Recognition of bacterial gluconokinase by a helical minibinder

A binder at this site on bacterial gluconokinase faces a mixed surface. Nonpolar groups lie among charged side chains and exposed backbone, so covering the former means taking water from the latter, a cost that new polar interactions must repay.

The target sequence: MQNEPSSGSSCAIVVMGVSGAGKSTVAALLADRVGGLYIDADDLHSDDAKRRMARGLPLADEDRAPWLARVADRMSWAVREGHRPVVACSALRRSHRDALRRACASVLFVHLVGSRELLEARLNERAGHFMPKTLLASQLETLEPLEPDESGFRISIHAPVAEIVEAAARRCAVP

The starting binder, of 63 residues: MRKLTAEELYELAKARASNFSEKSFEIMREVIEEFFEAGFSISTPEEVKDFFRLFFKFLFFNQ

The two are predicted to dock like this:
């Protein structure tokens, strides 16, 4: 029986991007495609933070570093258990990506990119929900693109999701 | 409860997020205006809670 070596040839993967880019869908499908463990960063807020959000109360800027630390800890745990983590996390700023990079010896960022027009169109396709374009614009202003010294790559979302996942999987297989 | 006005909803947002930056307050106002311009309304406590769950989730990821 020959499966992939337990961890020697694989990076942790973080699927990043703004709202509407499809991070959770792509991360879940990519995890399945590469035999990894899907992790959604939104699930990893503290119990206090989850209670505040359930009550319709905001999280403060001070809540971000502890949340990213929890995501990083889950990634580190996954690697120790012999899994390849595939994380959905917006990770819009370099400092956010640095925090996640401290979790594992090797982290590869997959940045899902699309035009504002496509992202807005995707947000408008959601039936019956208010999807604030103003917040998308703010996220795009906040976004710090992957820098040349960062391990990662961009994948356009102007294709069917299956093609996006396959292209990402091929790029994630390269050493 | 009756339909809230945009100003009433904005005041509820400010009360929940009083320690946020001035830029965040400007974004809040614009999002609330967008909500009403899109033809949505809000008139029950459950609708208020659901609006703020989504609203603050997105605001957190903008920073």
């Amino acid at each position: 029986m020959q499966n992939e070596p337990s961890s020697g040839s694989s990076c942790a993967i973080v699927v990043m991007g703004v709202s509407g880019a499809g991070k959770s869908t792509v991360a879940a499908l990519l995890a399945d495609r590469v035999g990894g463990l899907y992790i959604d960063a939104d699930d990893l807020h503290s119990d206090d933070a989850k209670r505040r959000m359930a009550r319709g109360l905001p999280l403060a800027d001070e809540d971000r570093a502890p949340w990213l630390a929890r995501v990083a800890d889950r990634m580190s745990w996954a690697v120790r258990e012999g899994h390849r983590p595939v994380v959905a996390c917006s990770a819009l700023r370099r400092s956010h990506r640095d925090a996640l990079r401290r979790a594992c010896a090797s982290v590869l960022f997959v940045h899902l990119v699309g035009s504002r027009e496509l992202l807005e169109a995707r947000l408008n396709e959601r039936a019956g929900h208010f999807m604030p374009k103003t917040l998308l614009a703010s996220q795009l202003e906040t976004l710090e693109p992957l820098e040349p010294d960062e391990s990662g790559f961009r994948i356009s979302i102007h294709a069917p999701v299956a093609e996006i996942v396959e292209a990402a999987a091929r790029r994630c297989a390269v050493p | 409860m009756r339909k809230l006005t945009a100003e009433e909803l904005y005041e509820l947002a400010k009360a929940r997020a009083s320690n946020f930056s001035e830029k965040s307050f400007e974004i809040m106002r614009e999002v609330i205006e967008e909500f009403f311009e899109a033809g949505f309304s809000i008139s029950t406590p459950e609708e208020v809670k659901d609006f703020f769950r989504l609203f603050f989730k997105f605001l957190f990821f903008n920073q």

All structures and binding changes described here are computed, not measured at the bench. Each design introduces mutations into the template, the best binder so far.

1. Probably, p.Ala13Gly/p.Lys49Arg leaves the binder holding the target more tightly, as modelled. In the binder's third helix, Arg49 lies against target Arg55 as the lysine did, while position 13, in the first helix, has no lasting contact before or after. Binder Phe55 newly meets target Leu135. Flat guanidinium groups can stack despite their like charge, which may suit Arg49, but the two mutations cannot be judged separately. This design becomes the template.

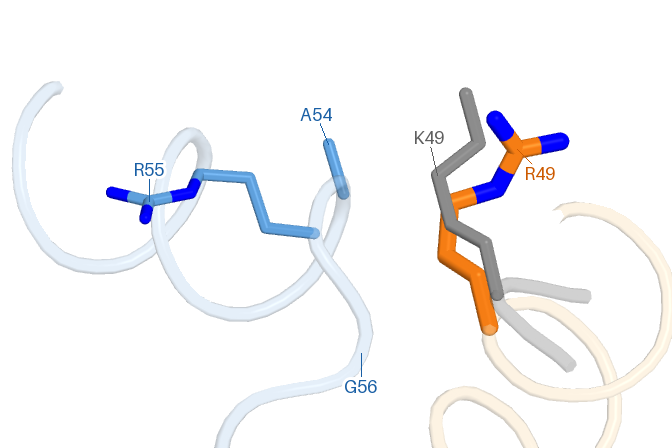
The p.Lys49Arg site with target Ala54, Arg55 and Gly56, showing the old side chain in gray, the new in orange and target residues in blue. The close-ups each come from a single predicted structure, whose polar contacts are dashed; some don't hold up in repeat predictions, and the text doesn't count them.

2. The prediction for p.Phe35His gives its effect on binding as essentially null. In the binder's second helix, Phe35 rests on target Phe130, whereas the smaller, more polar histidine only grazes it. Binder Arg53 also loses its packing and hydrogen bond with target Ala54. These contacts appear dispensable in this setting, and the template stays as it is.

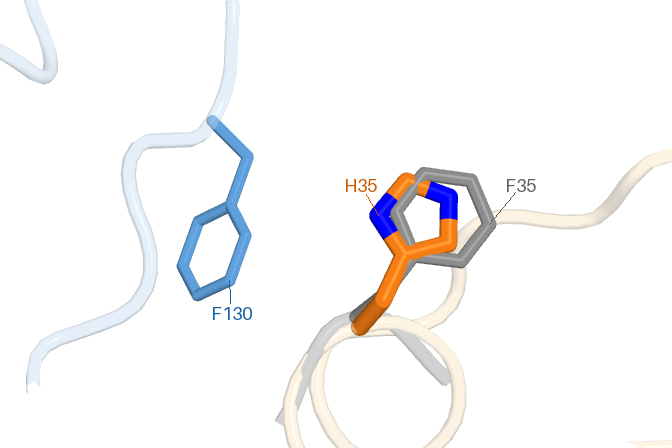
The p.Phe35His site beside target Phe130.

3. The p.Val31Ile variant, set against the template, is a weaker predicted binder. Either side chain, projecting from the second helix, contacts target Phe130, Pro132, Thr134 and Leu135. The unchanged partners do not explain the loss, although the extra methylene may crowd a patch that valine already fits. Valine is kept.

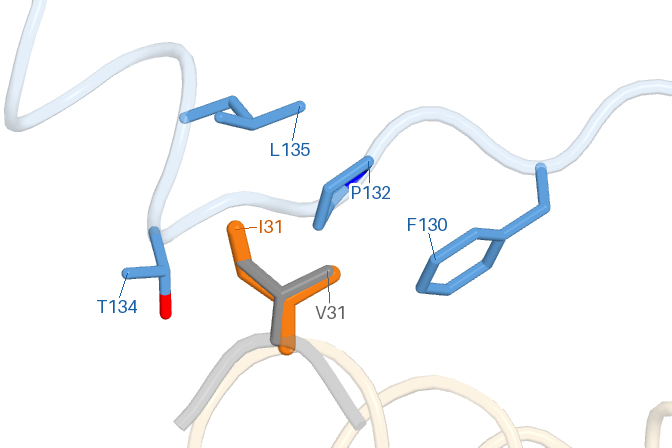
The p.Val31Ile site among target Phe130, Pro132, Thr134 and Leu135.

4. With p.Phe35Tyr/p.Arg49Glu/p.Leu54Phe, the binder is expected to hold the target less tightly. Binder Tyr35 stays on target Phe130, but Glu49 scarcely reaches target Arg55, despite their opposite charges. In the binder's third helix, Phe54 replaces a marginal leucine contact with packing against target Met131, Pro132 and Leu135, and Phe58 gains target Gln139. Added nonpolar contact evidently does not ensure improvement, and none of the mutations is retained.

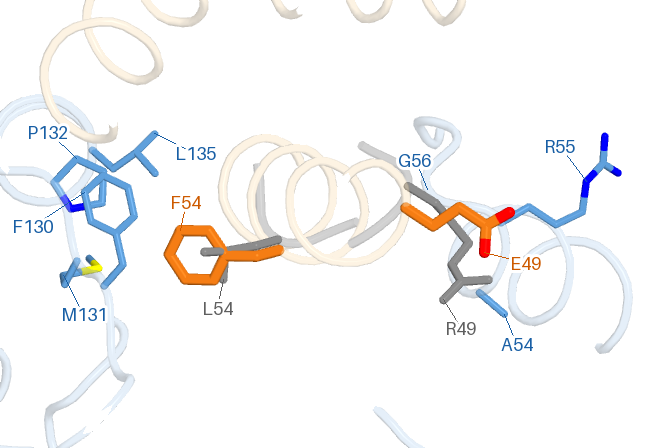
The p.Leu54Phe and p.Arg49Glu sites with target Arg55, Met131, Pro132 and Leu135.

5. For p.Ala17Ile/p.Phe35Tyr, the computed effect on binding is unfavorable. Binder loop residue 17 still only brushes target Pro58, and Tyr35 preserves the contact with target Phe130. Binder Arg53 moves to target Met53, giving up its packing and hydrogen bond at target Ala54. Design 2 tolerates that same loss, so the contacts offer no clear cause. The template is unchanged.

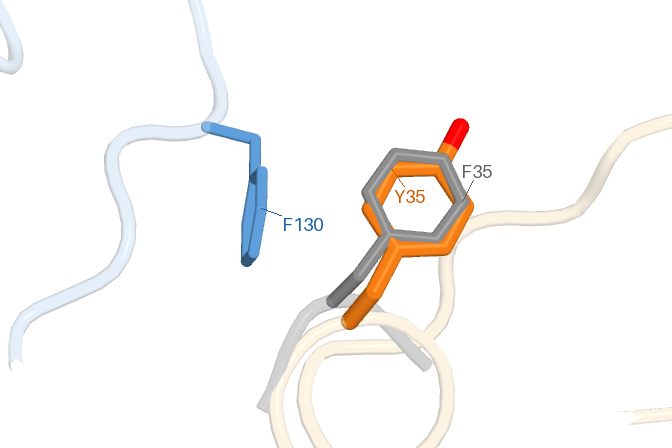
The p.Phe35Tyr site beside target Phe130.

6. The p.Phe55Arg/p.Phe61Ile/p.Gln63Val variant is predicted to be a far weaker binder than the template. In the template, third-helix Phe55 covers target Leu135, Phe61 meets target Asp42 and Trp67, and the backbone of terminal Gln63 hydrogen-bonds to target Arg93. The variant cannot be placed reliably and is discarded. Removing aromatic surface while bringing a charge toward leucine is plausibly costly, though no single mutation can be blamed.

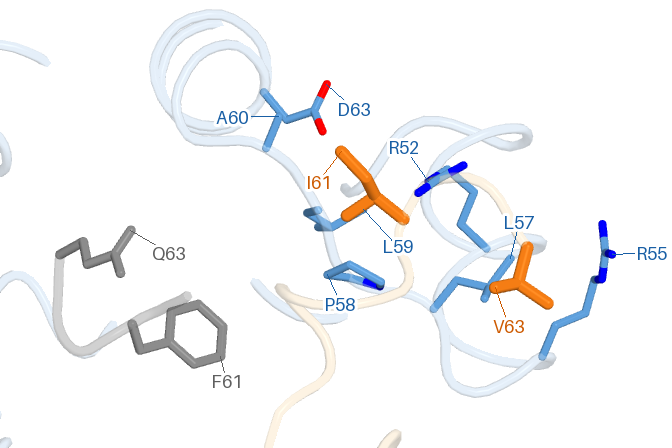
The p.Phe61Ile and p.Gln63Val sites, overlaid on the earlier pose, with target Arg55, Leu57, Pro58 and Leu59.

7. In the model, p.Phe35Tyr/p.Glu47Asp/p.Phe51Val leaves the binder more tightly bound. Binder Tyr35 now spans target Phe130 and Pro132. In the third helix, Val51 gives up the phenylalanine's contact with target Phe130, and position 47 remains without a steady partner. Binder Ala38, Leu54 and Phe58 gain target Phe130, Leu135 and Gln139, respectively, while binder Phe55 leaves target Leu135 and Phe61 leaves target Asp42. Since Tyr35 also occurs in designs 4 and 5, its value may depend on its neighbors, with the smaller Val51 perhaps allowing repacking. All three mutations enter the template.

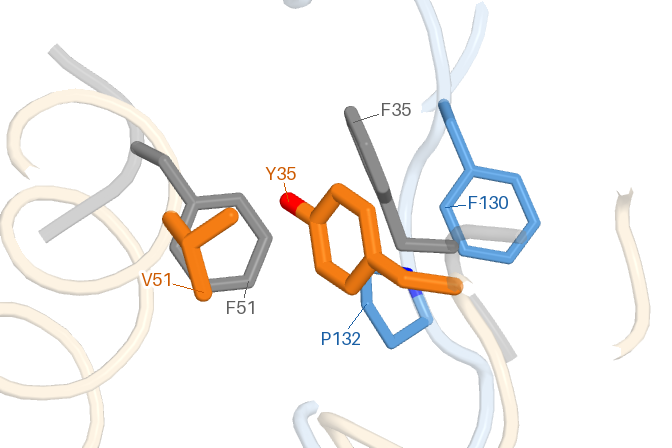
The p.Phe35Tyr and p.Phe51Val sites with target Phe130 and Pro132.

8. The prediction for p.Val31Ile/p.Glu34Val/p.Asn62Ser gives its effect on binding as strongly unfavorable. The template's second-helix Glu34 hydrogen-bonds to the backbone of target Lys133 and Thr134 and to the threonine side chain, which valine cannot do. Its Asn62, ending the third helix, bonds to target Ser138, a reach that serine may lack. These possible losses accompany Ile31, already unfavorable alone. No dependable pose emerges, and the template stands.

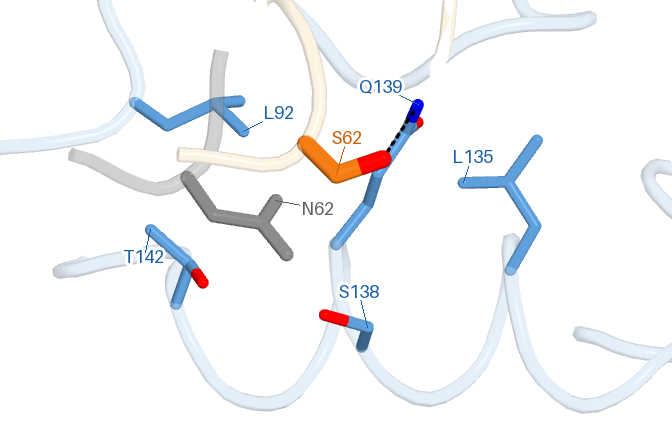
The p.Asn62Ser site with target Leu92, Ser138, Gln139 and Thr142.

9. The p.Phe58Ile/p.Phe61Arg/p.Asn62Arg variant, set against the template, is a much weaker predicted binder. The template's Phe58 nestles among target Ser19, Met131, Leu135 and Gln139, its Phe61 lies on target Trp67, and its Asn62 bonds to target Ser138 and, through backbone, Arg93. Long cationic side chains may fit poorly here, especially near a target arginine, but the variant's placement is too uncertain to tell. It is set aside.

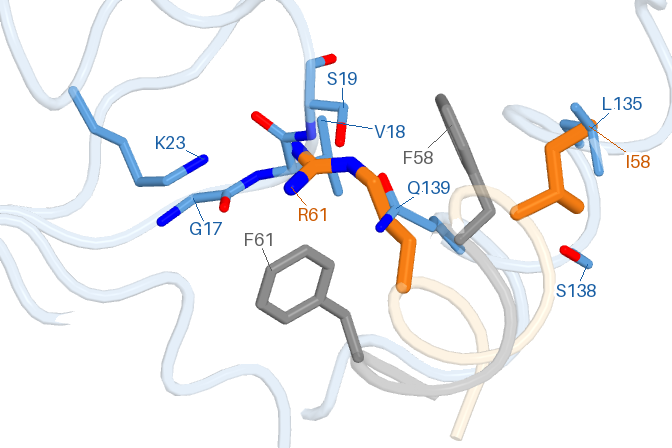
The p.Phe58Ile and p.Phe61Arg sites, overlaid on the earlier pose, with target Ser19, Leu135, Ser138 and Gln139.

10. Probably, p.Glu30Asn/p.Phe60Tyr loosens the binder's hold, according to the prediction. Second-helix residue 30 touches target Thr134 either way. In the third helix, Tyr60 adds a hydrogen bond to the backbone of target Asp63 but loses target Trp67. Binder Phe61 gains target His45, and Asn62 bonds to target Gln139. The new bonds may not repay the lost aromatic contact and the desolvation of a hydroxyl. Neither mutation is kept.

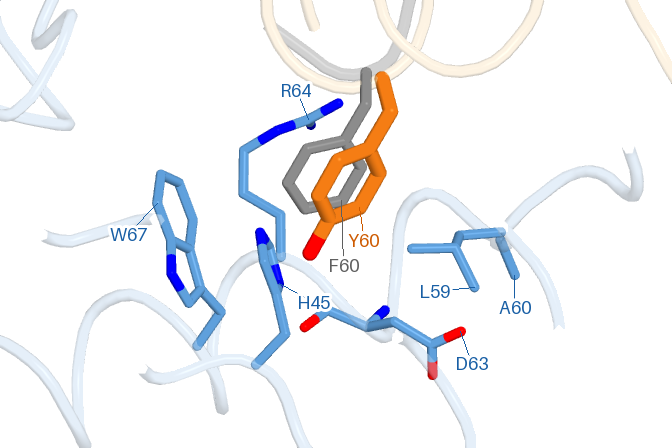
The p.Phe60Tyr site with target His45, Leu59, Asp63, Arg64 and Trp67.

11. For p.Glu34Ile/p.Leu54Phe, the computed effect on binding is severely unfavorable. Isoleucine cannot reproduce the hydrogen bonds from binder Glu34 to target Lys133 and Thr134, and Phe54 adds bulk where leucine already meets target Met131 and Leu135. No credible pose is found, and the template remains. The parallel with design 8 implicates loss of the carboxylate, though neither design isolates it.

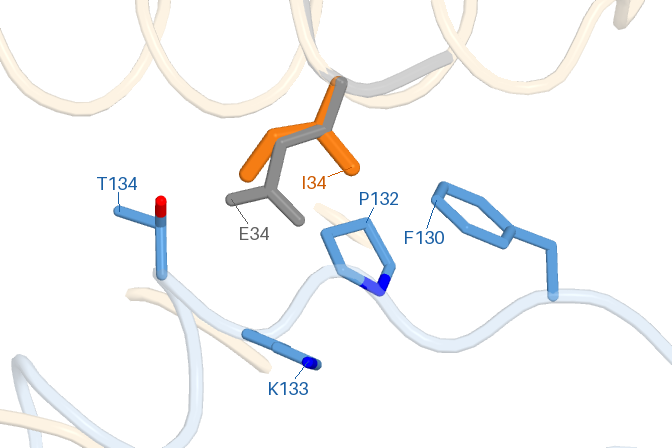
The p.Glu34Ile site, overlaid on the earlier pose, with target Phe130, Pro132, Lys133 and Thr134.

12. The p.Arg53Glu variant, compared with the template, is a far weaker binder in the model. Third-helix Arg53 donates a hydrogen bond to the backbone of target Ala54; glutamate lies against target Met53 and Ala54 but cannot donate. Binder Tyr35 loses target Pro132 and Gln63 its backbone bond to target Arg64, while Phe61 gains target His45. Because design 2 tolerates losing the Ala54 bond, negative charge near target carbonyl oxygens seems the likelier cause. Arginine stays.

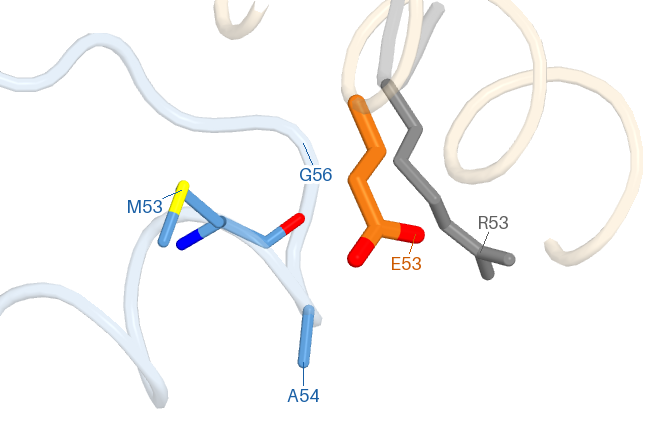
The p.Arg53Glu site with target Met53, Ala54 and Gly56.

13. With p.Met28Leu/p.Phe40Ile, the binder is expected to hold the target more tightly. Second-helix residue 28 has no persistent target contact in either form. In the following loop, Ile40 rests on target Phe130 as phenylalanine did, so a ring seems unnecessary there. Binder Gln63 gains packing against target Arg64, and Arg16 loses a hydrogen bond to the backbone of target Arg55. These small shifts leave the gain unexplained. Both mutations join the template.

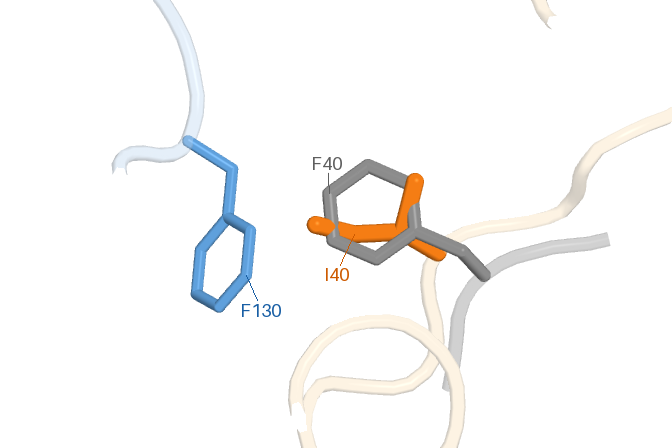
The p.Phe40Ile site beside target Phe130.

14. The prediction for p.Ala17Met gives its effect on binding as favorable. Alanine in this binder loop skims target Pro58, whereas methionine finds no steady target partner. Binder Asn62 gains a hydrogen bond to target Thr142, while binder Phe60, Asn62 and Gln63 lose packing against target Asp63, Gln139 and Arg64, respectively. The benefit is presumably indirect, perhaps through the loop's conformation. Met17 is carried forward.

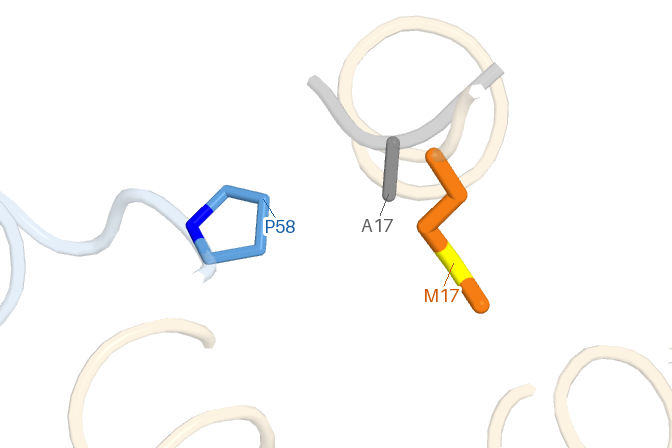
The p.Ala17Met site with target Pro58.

15. The p.Glu34Arg/p.Arg53His/p.Phe61Tyr variant, set against the template, is a much weaker predicted binder. In a shifted pose, binder Arg34 touches only target Phe130, without the glutamate's hydrogen bonds. His53 keeps target Met53 but not Ala54, and Tyr61 trades target Trp67 and Ser90 for Asp42 and His45. A new bond from binder Glu30 to target Thr134 apparently cannot compensate. Loss of Glu34 is again a suspect, and the design is dropped.

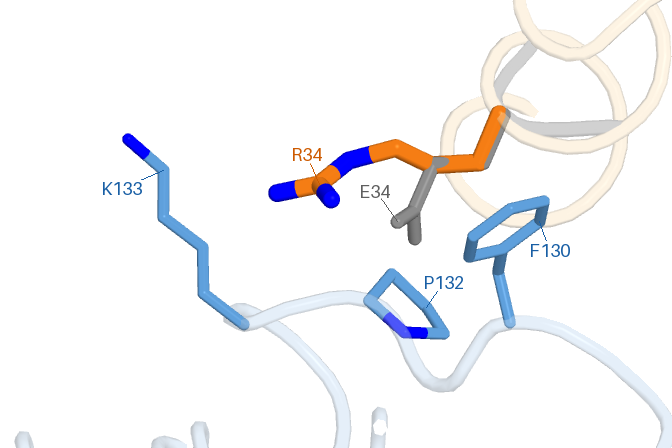
The p.Glu34Arg site, with the old binder overlaid on the new pose, beside target Phe130, Pro132 and Lys133.

16. As modelled, p.Arg53Met/p.Gln63Tyr leaves the binder less tightly bound. The new methionine touches target Met53 but not Ala54, and the backbone of binder residue 63 switches its bond from target Arg64 to Ser19. The binder moves, gaining backbone bonds to target Leu59 while its Phe20, Arg49 and Phe52 part from target Pro58, Arg55 and Gly56. That lost packing may explain the decline, though either mutation could cause it. The template is retained.

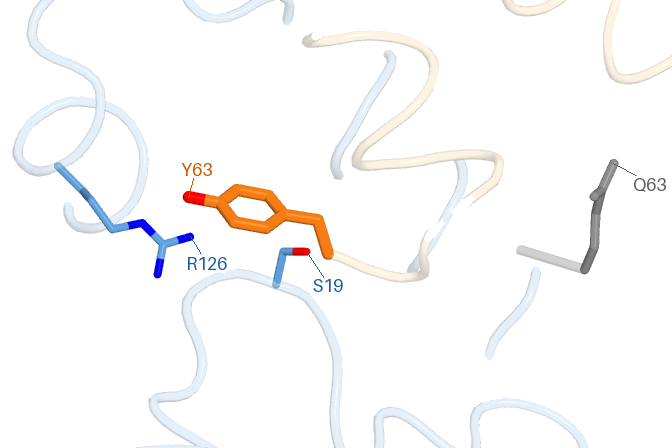
The p.Gln63Tyr site, with the old binder overlaid on the new pose, beside target Ser19 and Arg126.

17. For p.Asn19Lys/p.Val31Phe, the computed effect on binding is unfavorable. Binder loop residue 19, previously just within reach of target Asp61, forms a salt bridge with target Glu62. Binder Phe31 keeps target Leu135 and gains Phe130 but loses Pro132 and Thr134; binder Tyr35 also leaves target Pro132. As in design 3, extra bulk at position 31 may disturb the fit. Neither mutation is adopted.

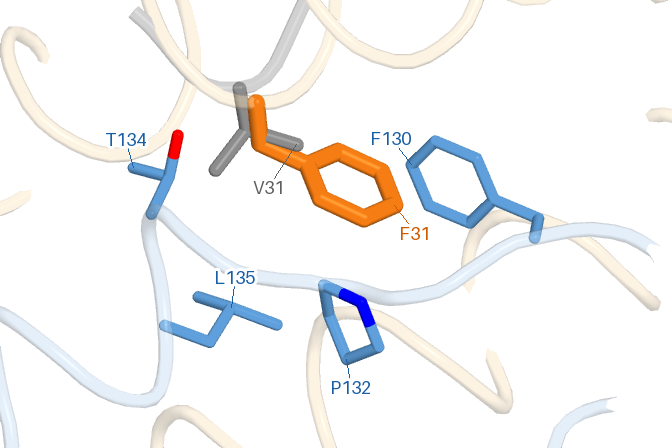
The p.Val31Phe site among target Phe130, Pro132, Thr134 and Leu135.

The best overall is design 14, which carries p.Ala13Gly/p.Ala17Met/p.Met28Leu/p.Phe35Tyr/p.Phe40Ile/p.Glu47Asp/p.Lys49Arg/p.Phe51Val. It is predicted to bind far better than the starting design, with a confidently modelled interface.

Its sequence: MRKLTAEELYELGKARMSNFSEKSFEILREVIEEYFEAGISISTPEDVRDVFRLFFKFLFFNQ

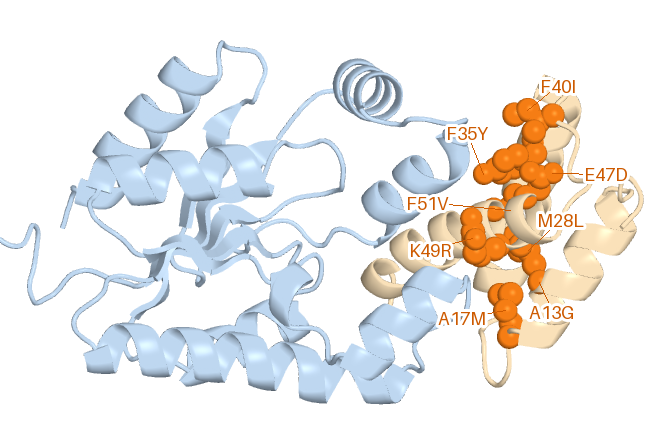
The whole final complex, with the target pale blue, the binder pale orange and side chains that differ from the start as orange spheres.

The predictions favor a second helix that covers the target segment from Phe130 to Leu135. Binder position 31 prefers compact valine, and position 34 appears to need glutamate to accept hydrogen bonds from target Lys133 and Thr134. Binder Tyr35, Ala38 and Ile40 surround target Phe130, with some latitude at 35 and 40.

In the binder's third helix, the favored pattern has arginines at 49 and 53 facing target Met53 to Arg55, leucine at 54, and phenylalanines at 58, 60 and 61 against target Met131, Leu135 and Trp67. Binder Asn62 supplies an amide for target Ser138 and Thr142. Most of these preferences rest on combined mutations, and binder Phe52 and Phe56, which cover target Gly56 to Pro58, are untested.

The predictions disfavor negative charge at binder position 53, added bulk at 31, and combinations that replace Glu34 or the C-terminal phenylalanines. A new hydrogen bond or salt bridge does not assure better predicted binding when established packing is lost, whereas a residue with no steady target contact, such as binder Met17, can still improve it.